Scientist: The target is a MoaD/ThiS family protein from Verrucomicrobiales, and the binder is a nanobody.

Target sequence: MTVTIHYKGQIATEVGSSTEDLKFDEPIYLIGILKALSDKGTEAINDFIFDEKGQPTRSLLVLVNDEQVIDFQKTLISDDCVISLLPPIAGG

Starting nanobody: EVQLVESGGGLVKPGGSLRLSCAASGFSFSYYGMAWFRQAPGKEREFVSKIRISGRTEYADSVKGRFTISRDNAKNSLYLQMNSLRAEDTAVYYCARENYYTSDDGFIWGQGTLVTVSS

This is the structural model for those sequences.
């Protein structure tokens, strides 16, 4: 299946692109998609997604097909979708 | 089915070199980050090195400057070049693939290959 990533705001500027595609062989949890994206991308993408301890940053906003997802470890992605990453809102 | 098969382990004297290989099959190799871990007798398994999908690398402090991780996506293979080996490098070395499909931090592990550094 293909997961399309949309980078919003400053994230797109740091990445140098507004979109990216990831391919997976089977259904995958959202946290796993974020790990794969960090592994594929630049250090800047990793720093937007994960903190120094390797946990998702508290200020990261993630939308799956335009709906916000809070629990990345319990959200299973089973079909092609669009995942939007929005930059931190609070003074971060 | 996912398979990771390590090779290249053996006995080597301090200061020597070994190159470990991991042949991967059953998955799209280029879509995954890969790593090496090791476990010495009586110790917990510890991180050695990681190579991301992008090719960016990380190393444990204890091996920086001595070990080099690499991958060849065309051959579905992961490598660890180990130079300036020390007795404390003696361990079973495991090839590992990121397991993005679990809700936990996890890896799929190979069988391991024994590296013994002894004078």
């Amino acid at each position: 299946m293909t997961v399309t990533i949309h980078y919003k705001g400053q994230i797109a500027t740091e990445v140098g692109s507004s979109t990216e595609d990831l391919k997976f062989d089977e259904p995958i949890y959202l946290i796993g998609i974020l790990k794969a994206l960090s592994d594929k991308g630049t250090e800047a993408i990793n720093d937007f997604i994960f903190d120094e301890k390797g946990q998702p940053t508290r200020s990261l906003l993630v939308l799956v097909n335009d709906e916000q997802v809070i629990d990345f470890q319990k959200t299973l992605i089973s079909d092609d979708c669009v995942i939007s990453l929005l930059p931190p809102i609070a003074g971060g | 089915e996912v398979q990771l098969v390590e090779s290249g382990g053996g006995l080597v004297k301090p200061g020597g070199s070994l190159r470990l290989s991991c042949a991967a099959s059953g998955f799209s190799f280029s879509y995954y980050g890969m790593a090496w871990f090791r476990q010495a007798p009586g110790k917990e398994r510890e991180f050695v090195s990681k190579i991301r999908i992008s090719g960016r690398t990380e190393y444990a402090d204890s091996v920086k400057g001595r070990f080099t991780i690499s991958r060849d996506n065309a051959k579905n293979s992961l490598y660890l070049q180990m130079n300036s080996l020390r007795a404390e490098d003696t361990a079973v070395y495991y090839c590992a693939r990121e397991n993005y499909y679990t809700s936990d931090d996890g890896f799929i592990w190979g069988q391991g290959t024994l590296v013994t550094v002894s004078s």

What does the site look like?

Colleague: It spans the target's strand residues Lys23 and Phe24, a loop from Asp25 to Ile28, and helical surface between Gly32 and Glu43. Every structure and binding effect here is computed rather than measured.

Scientist: What does G33D+Y101D do, in the nanobody's CDR1 and CDR3?

Colleague: It is predicted to diminish binding. Neither this mutant nor the starting design can be placed reliably on the target, so contacts offer no explanation. The starting design remains the parent, the one each new mutant is made from and compared with.

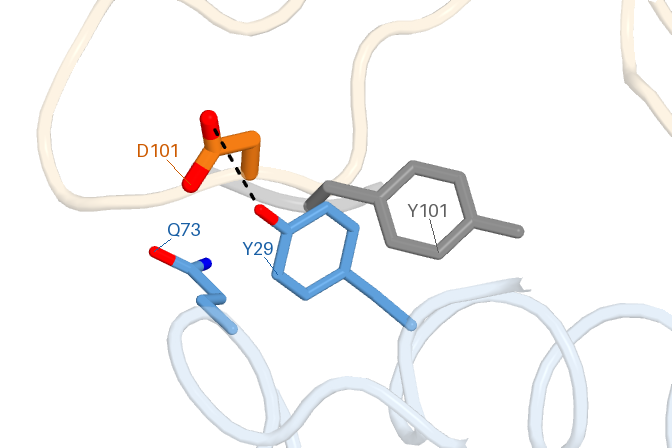
Y101D near target Tyr29 and Gln73, with the old binder laid onto the new pose, the old side chain gray, the new one orange and target residues blue. Here and below, any dashes link polar atoms that lie close in one sampled model; the text counts only contacts that most of the models share.

Scientist: And Y101Q alone?

Colleague: That ranks better and becomes the parent. A defined binding mode appears, with the binder's Gln101 resting against target Glu26 and hydrogen bonding to the backbone of target Pro27. A neutral amide may suit this acidic loop, though there is no reliable earlier pose for comparison.

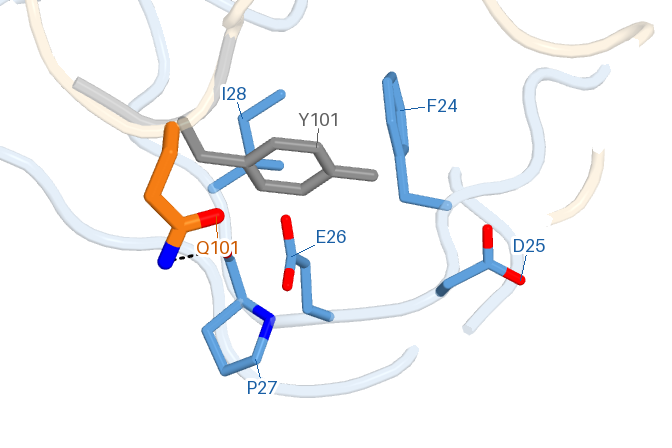
Y101Q beside target residues Phe24 through Ile28.

Scientist: How does S28T in CDR1 fare?

Colleague: It is predicted to be tolerated, without gain, and is not kept. Serine and threonine both hydrogen bond to target Asp25 through backbone and side chain, so the extra methyl group seems to add nothing.

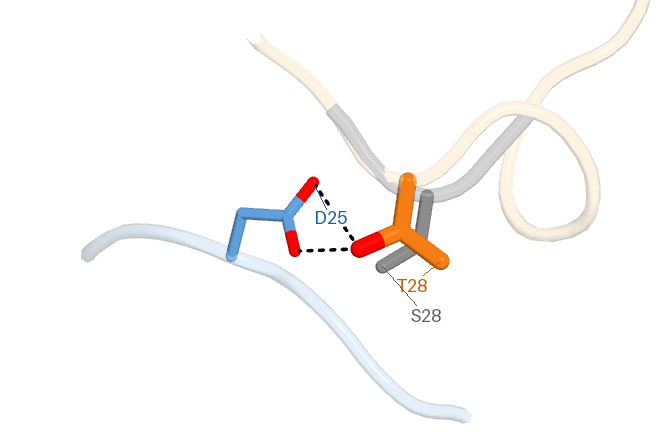
S28T next to target Asp25.

Scientist: What about S103Y in CDR3?

Colleague: The ranking is about the same, and the parent stays. Tyrosine keeps serine's contact with target Gln73 and adds a hydrogen bond to it. Meanwhile, target Asp39 gains contact with the binder's Tyr100 but loses its salt bridge to the binder's Arg52, so the changes may cancel.

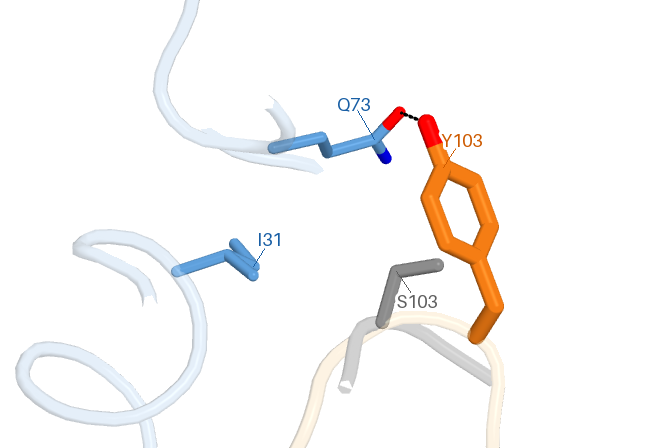
S103Y with target Ile31 and Gln73.

Scientist: What happens with S54K in CDR2?

Colleague: It is predicted to weaken binding greatly and is dropped. The binder's Ser54 hydrogen bonds to the backbone of target Asp39 and lies against target Lys40, whereas the mutant has no dependable placement. A long, positive side chain beside that lysine plausibly causes repulsion.

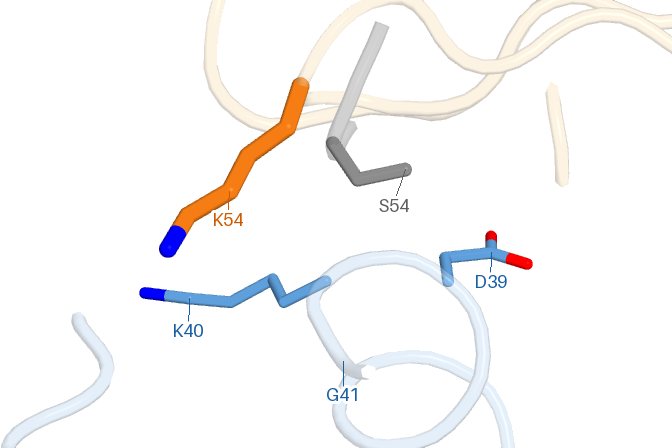
S54K near target Asp39, Lys40 and Gly41.

Scientist: Back in CDR3, what does S103V do?

Colleague: Predicted binding is essentially unchanged, so serine stays. Valine touches target Gln73 just as serine does. A backbone hydrogen bond between binder Ser54 and target Asp39 disappears, as does contact between binder Tyr100 and target Ile28, at no evident cost.

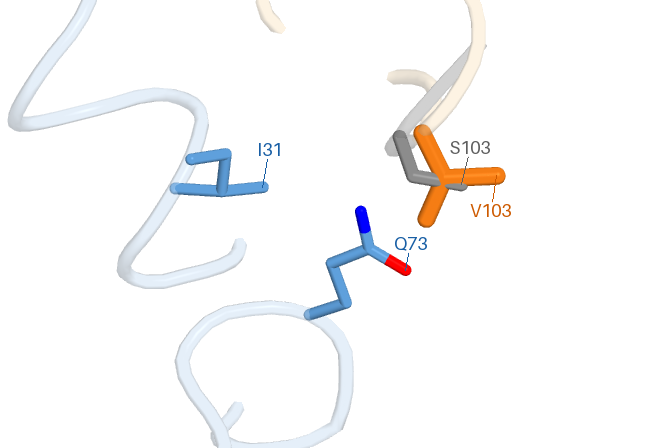
S103V with target Ile31 and Gln73.

Scientist: How about S28H+G33A, both in CDR1?

Colleague: The pair is predicted to boost binding and is carried forward. The binder's His28 preserves the hydrogen bonds to target Asp25 and also leans against it, while Ala33 fills out glycine's marginal contact with target Asp39. Binder Tyr32 gains a hydrogen bond to Asp25, though Gln101 loses its bond to target Pro27. A closer fit around both aspartates may explain the gain, but neither mutation can be credited alone.

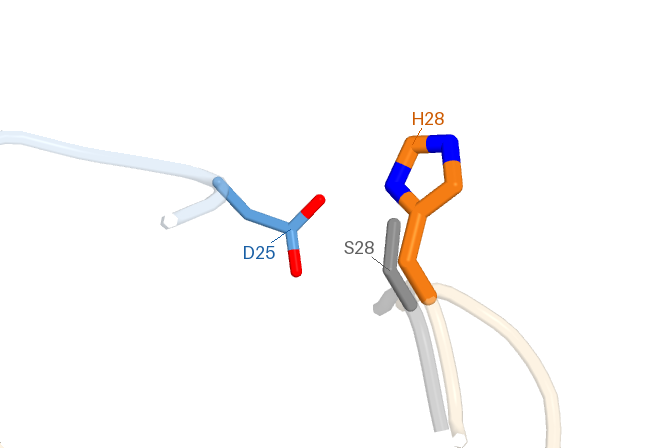
S28H next to target Asp25.

Scientist: And R52Y in CDR2?

Colleague: It ranks far worse, so arginine stays. Tyrosine still touches target Asp39 but cannot form arginine's salt bridge, and the binder's Arg56 loses a hydrogen bond to the backbone of target Ser38. Lost charge pairing probably contributes, although S103Y loses that bridge without penalty.

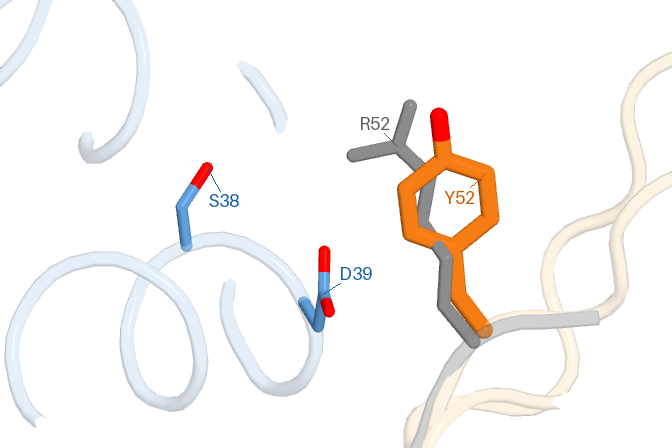
R52Y beside target Ser38 and Asp39.

Scientist: What comes of Q101Y+S103P in CDR3?

Colleague: This mutant is predicted to bind more tightly and becomes the parent. Where glutamine engages only target Glu26, tyrosine spreads across Phe24, Glu26 and Ile28 and hydrogen bonds to the Asp25 backbone. Proline merely grazes target Lys35, giving up serine's backbone bond to it and its contact with target Gln73. Binder Tyr100 also leaves target Ile28. The ring's broader coverage may help, but the starting design has Tyr101 too, so its value seems to depend on context, perhaps the stiffer proline loop or the altered CDR1.

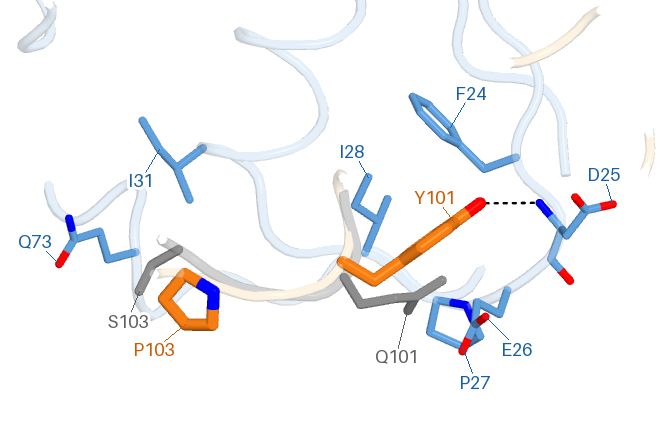
Q101Y+S103P with target Phe24 through Ile28, Ile31 and Gln73.

Scientist: What about Y31E+Y101F, in CDR1 and CDR3?

Colleague: Together they are predicted to be damaging, and neither is kept. The binder's Tyr31 covers target Lys23, Phe24 and Asp25, while glutamate finds no lasting partner. Phe101 retains the ring contacts but lacks the bond to the Asp25 backbone. Binder His28 and Tyr32 also lose interactions with Asp25, though Pro103 gains some with target Tyr29 and Gln73. A looser hold around Asp25 is a likely cause, and either mutation could be responsible.

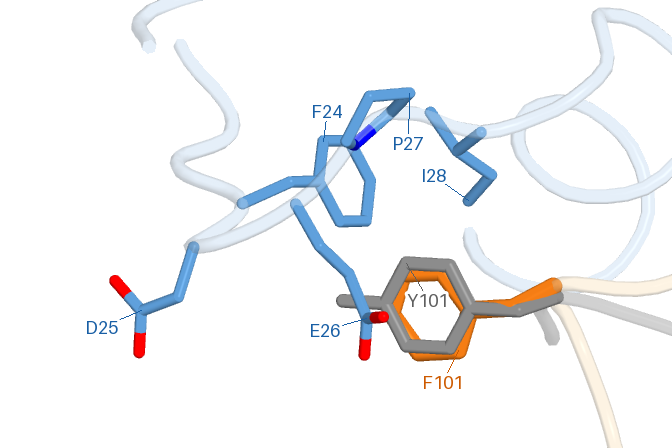
Y101F beside target residues Phe24 through Ile28.

Scientist: How does Y100D in CDR3 compare?

Colleague: It is predicted to bind much more weakly and is discarded. The binder's Tyr100 lies along target Gly32, Lys35, Ala36 and Asp39, hydrogen bonding to the last, while aspartate only brushes target Ile28. The nanobody shifts, gaining contacts such as a salt bridge from its Arg97 to target Glu26, but its Tyr32 loses the bond to Asp25, and its Ala33 and Lys50 lose their hold on Asp39. A short acid presumably cannot cover this helix and is unwelcome near Asp39.

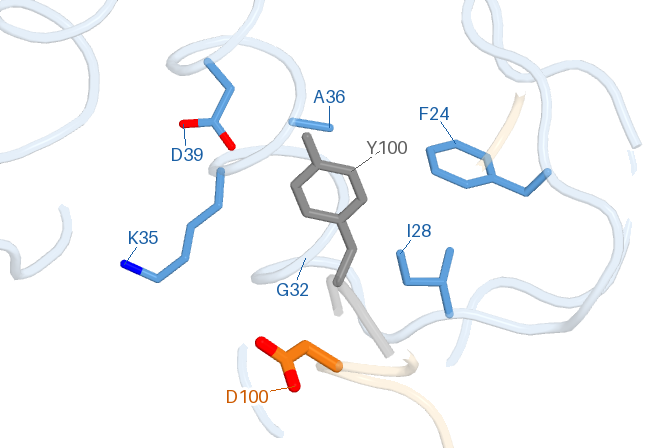
Y100D with target Ile28, Gly32, Lys35, Ala36 and Asp39.

Scientist: And E98K, also in CDR3?

Colleague: That is predicted to strengthen binding, giving a new parent. The binder's Glu98 puts a negative charge close to target Asp39. Lysine hardly contacts that aspartate, so the benefit probably comes from relieved repulsion and a more favorable local charge.

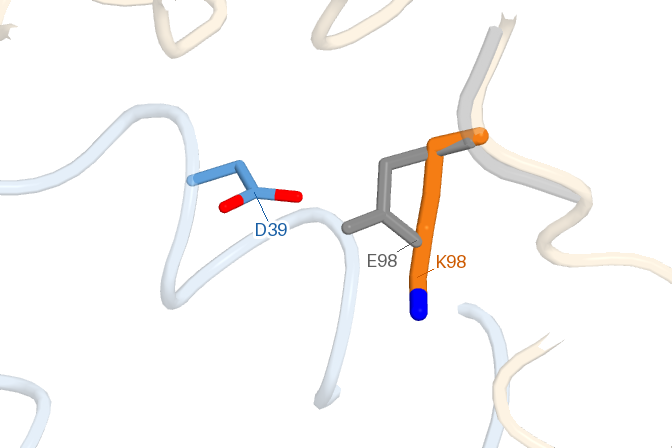
E98K near target Asp39.

Scientist: What does Y32R do in CDR1?

Colleague: It is predicted to diminish binding sharply, so the parent stands. Tyrosine rests on target Asp25 and hydrogen bonds to it, but with arginine the nanobody's position becomes uncertain. An opposite charge apparently cannot replace the fit of the ring and its hydroxyl.

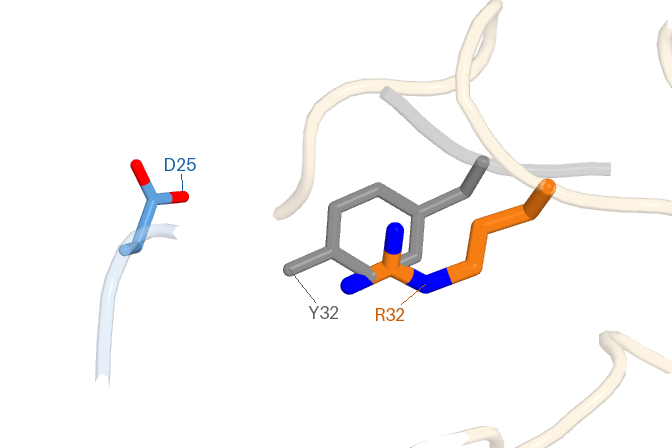
Y32R next to target Asp25.

Scientist: How about I53L+S54G in CDR2?

Colleague: The pair ranks worse and is set aside. Leucine reproduces isoleucine's backbone bond to target Asp39 and its contacts with Asp39 and Lys40. Glycine loses serine's backbone bond to Asp39 and most of its contact with Lys40, and the binder's Arg52 loses its salt bridge. This suggests a loosened loop, although neither mutation is tested separately.

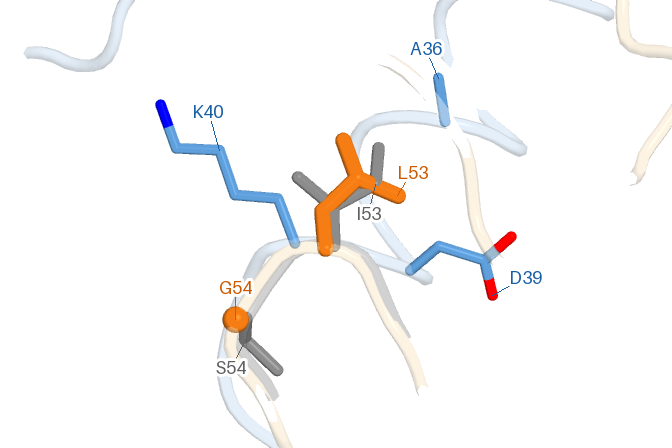
I53L+S54G with target Ala36, Asp39 and Lys40.

Scientist: What follows from R52S+Y101R, in CDR2 and CDR3?

Colleague: They are predicted to be severely damaging and are not kept. Serine bonds to the backbone of target Asp39 but lacks arginine's salt bridge, its close fit and its bond to target Ser38. Binder Ile53 loses its backbone bond to Asp39 too. Of Tyr101's broad footprint, the new arginine keeps only target Glu26. Gains elsewhere, including a bridge from binder Arg97 to Glu26, seem unable to offset losses at both positions.

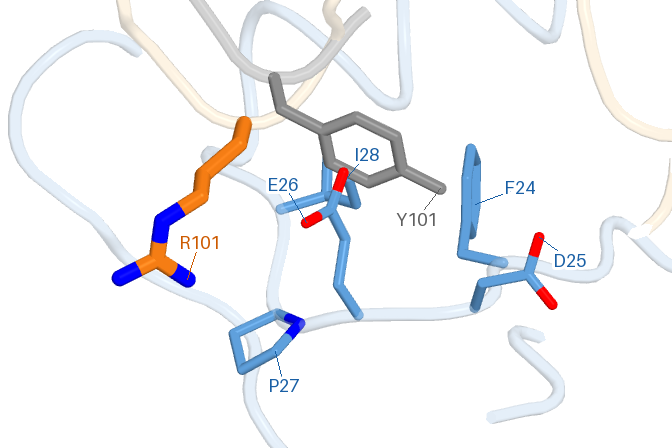
Y101R beside target residues Phe24 through Ile28.

Scientist: And S54E in CDR2?

Colleague: It ranks about level with the parent, which stays. Glutamate keeps the contact with target Lys40 and adds a salt bridge, but target Asp39 loses both serine's backbone bond and the bridge from binder Arg52. That looks like an even trade, and it suggests that charge, more than length, is the trouble with S54K.

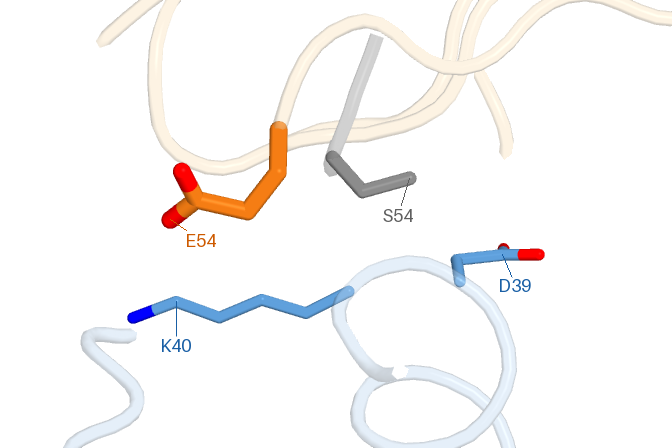
S54E near target Asp39 and Lys40.

Scientist: What about F27I in CDR1?

Colleague: It is predicted to weaken binding and is dropped. Both side chains scarcely reach target Asp25, so direct contacts do not explain this. The bridge from binder Arg52 to target Asp39 disappears, which may reflect an indirect change in loop shape.

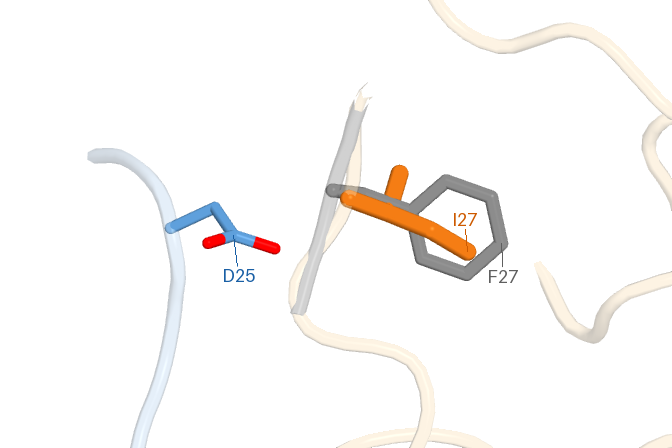
F27I near target Asp25.

Scientist: How does Y100F in CDR3 fare?

Colleague: It ranks far worse, so tyrosine stays. Phenylalanine covers the same target helix residues but cannot hydrogen bond to Asp39. The binder's Ala33 and Arg52 also lose their snug contact with Asp39, and Arg52 trades its bond to the target backbone at Ser38 for one at Asp39. Since only a hydroxyl is removed, that group appears to organize this region.

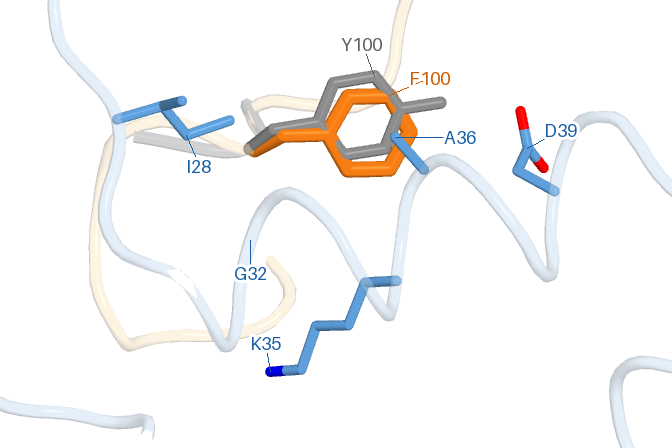
Y100F with target Ile28, Gly32, Lys35, Ala36 and Asp39.

Scientist: Which design is best overall?

Colleague: The one carrying S28H+G33A+E98K+S103P, with position 101 back at tyrosine. It ranks far better than the starting design, and its interface is predicted with confidence.

Final nanobody: EVQLVESGGGLVKPGGSLRLSCAASGFHFSYYAMAWFRQAPGKEREFVSKIRISGRTEYADSVKGRFTISRDNAKNSLYLQMNSLRAEDTAVYYCARKNYYTPDDGFIWGQGTLVTVSS

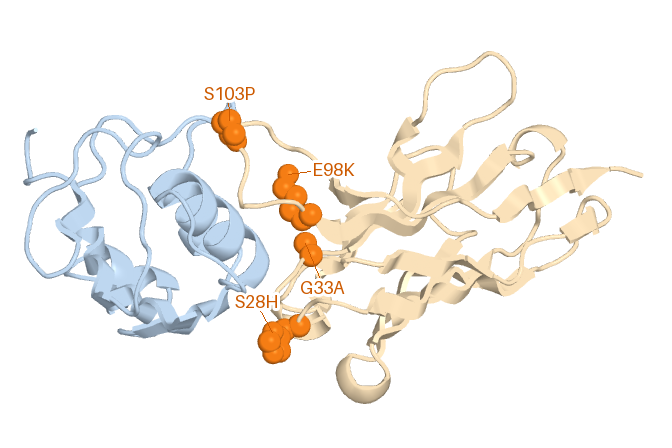
The whole final complex, with the target pale blue, the binder pale orange and side chains that differ from the start as orange spheres.

Scientist: So what does this target want from a binder?

Colleague: The predictions favor surrounding two target aspartates with close-fitting, hydrogen-bonding residues. Around Asp39, they favor tyrosine at binder position 100, hydroxyl included, and arginine at 52, although its salt bridge is sometimes dispensable. The binder's Ala33, its Lys50 and the backbone of Ile53 and Ser54 add contacts, and lysine is preferred to glutamate at 98.

Around target Asp25 and its loop, the favored binder presents rings: His28, Tyr32 and Tyr101 supply both surface contact and hydrogen bonds, while Tyr31 covers the adjoining strand. Salt bridges from binder Arg56 to target Glu43 and from binder Asp105 to target Lys35 complete the modelled interface, though no mutant tests them. Binder position 103 accepts varied side chains, and in the final design its proline backbone bonds to Lys35.

The predictions disfavor acids at binder positions 98 and 100 near target Asp39, lysine at 54 beside target Lys40, and isoleucine in place of the binder's Phe27. They also caution against trading a well-fitted tyrosine for arginine simply because the target surface is acidic.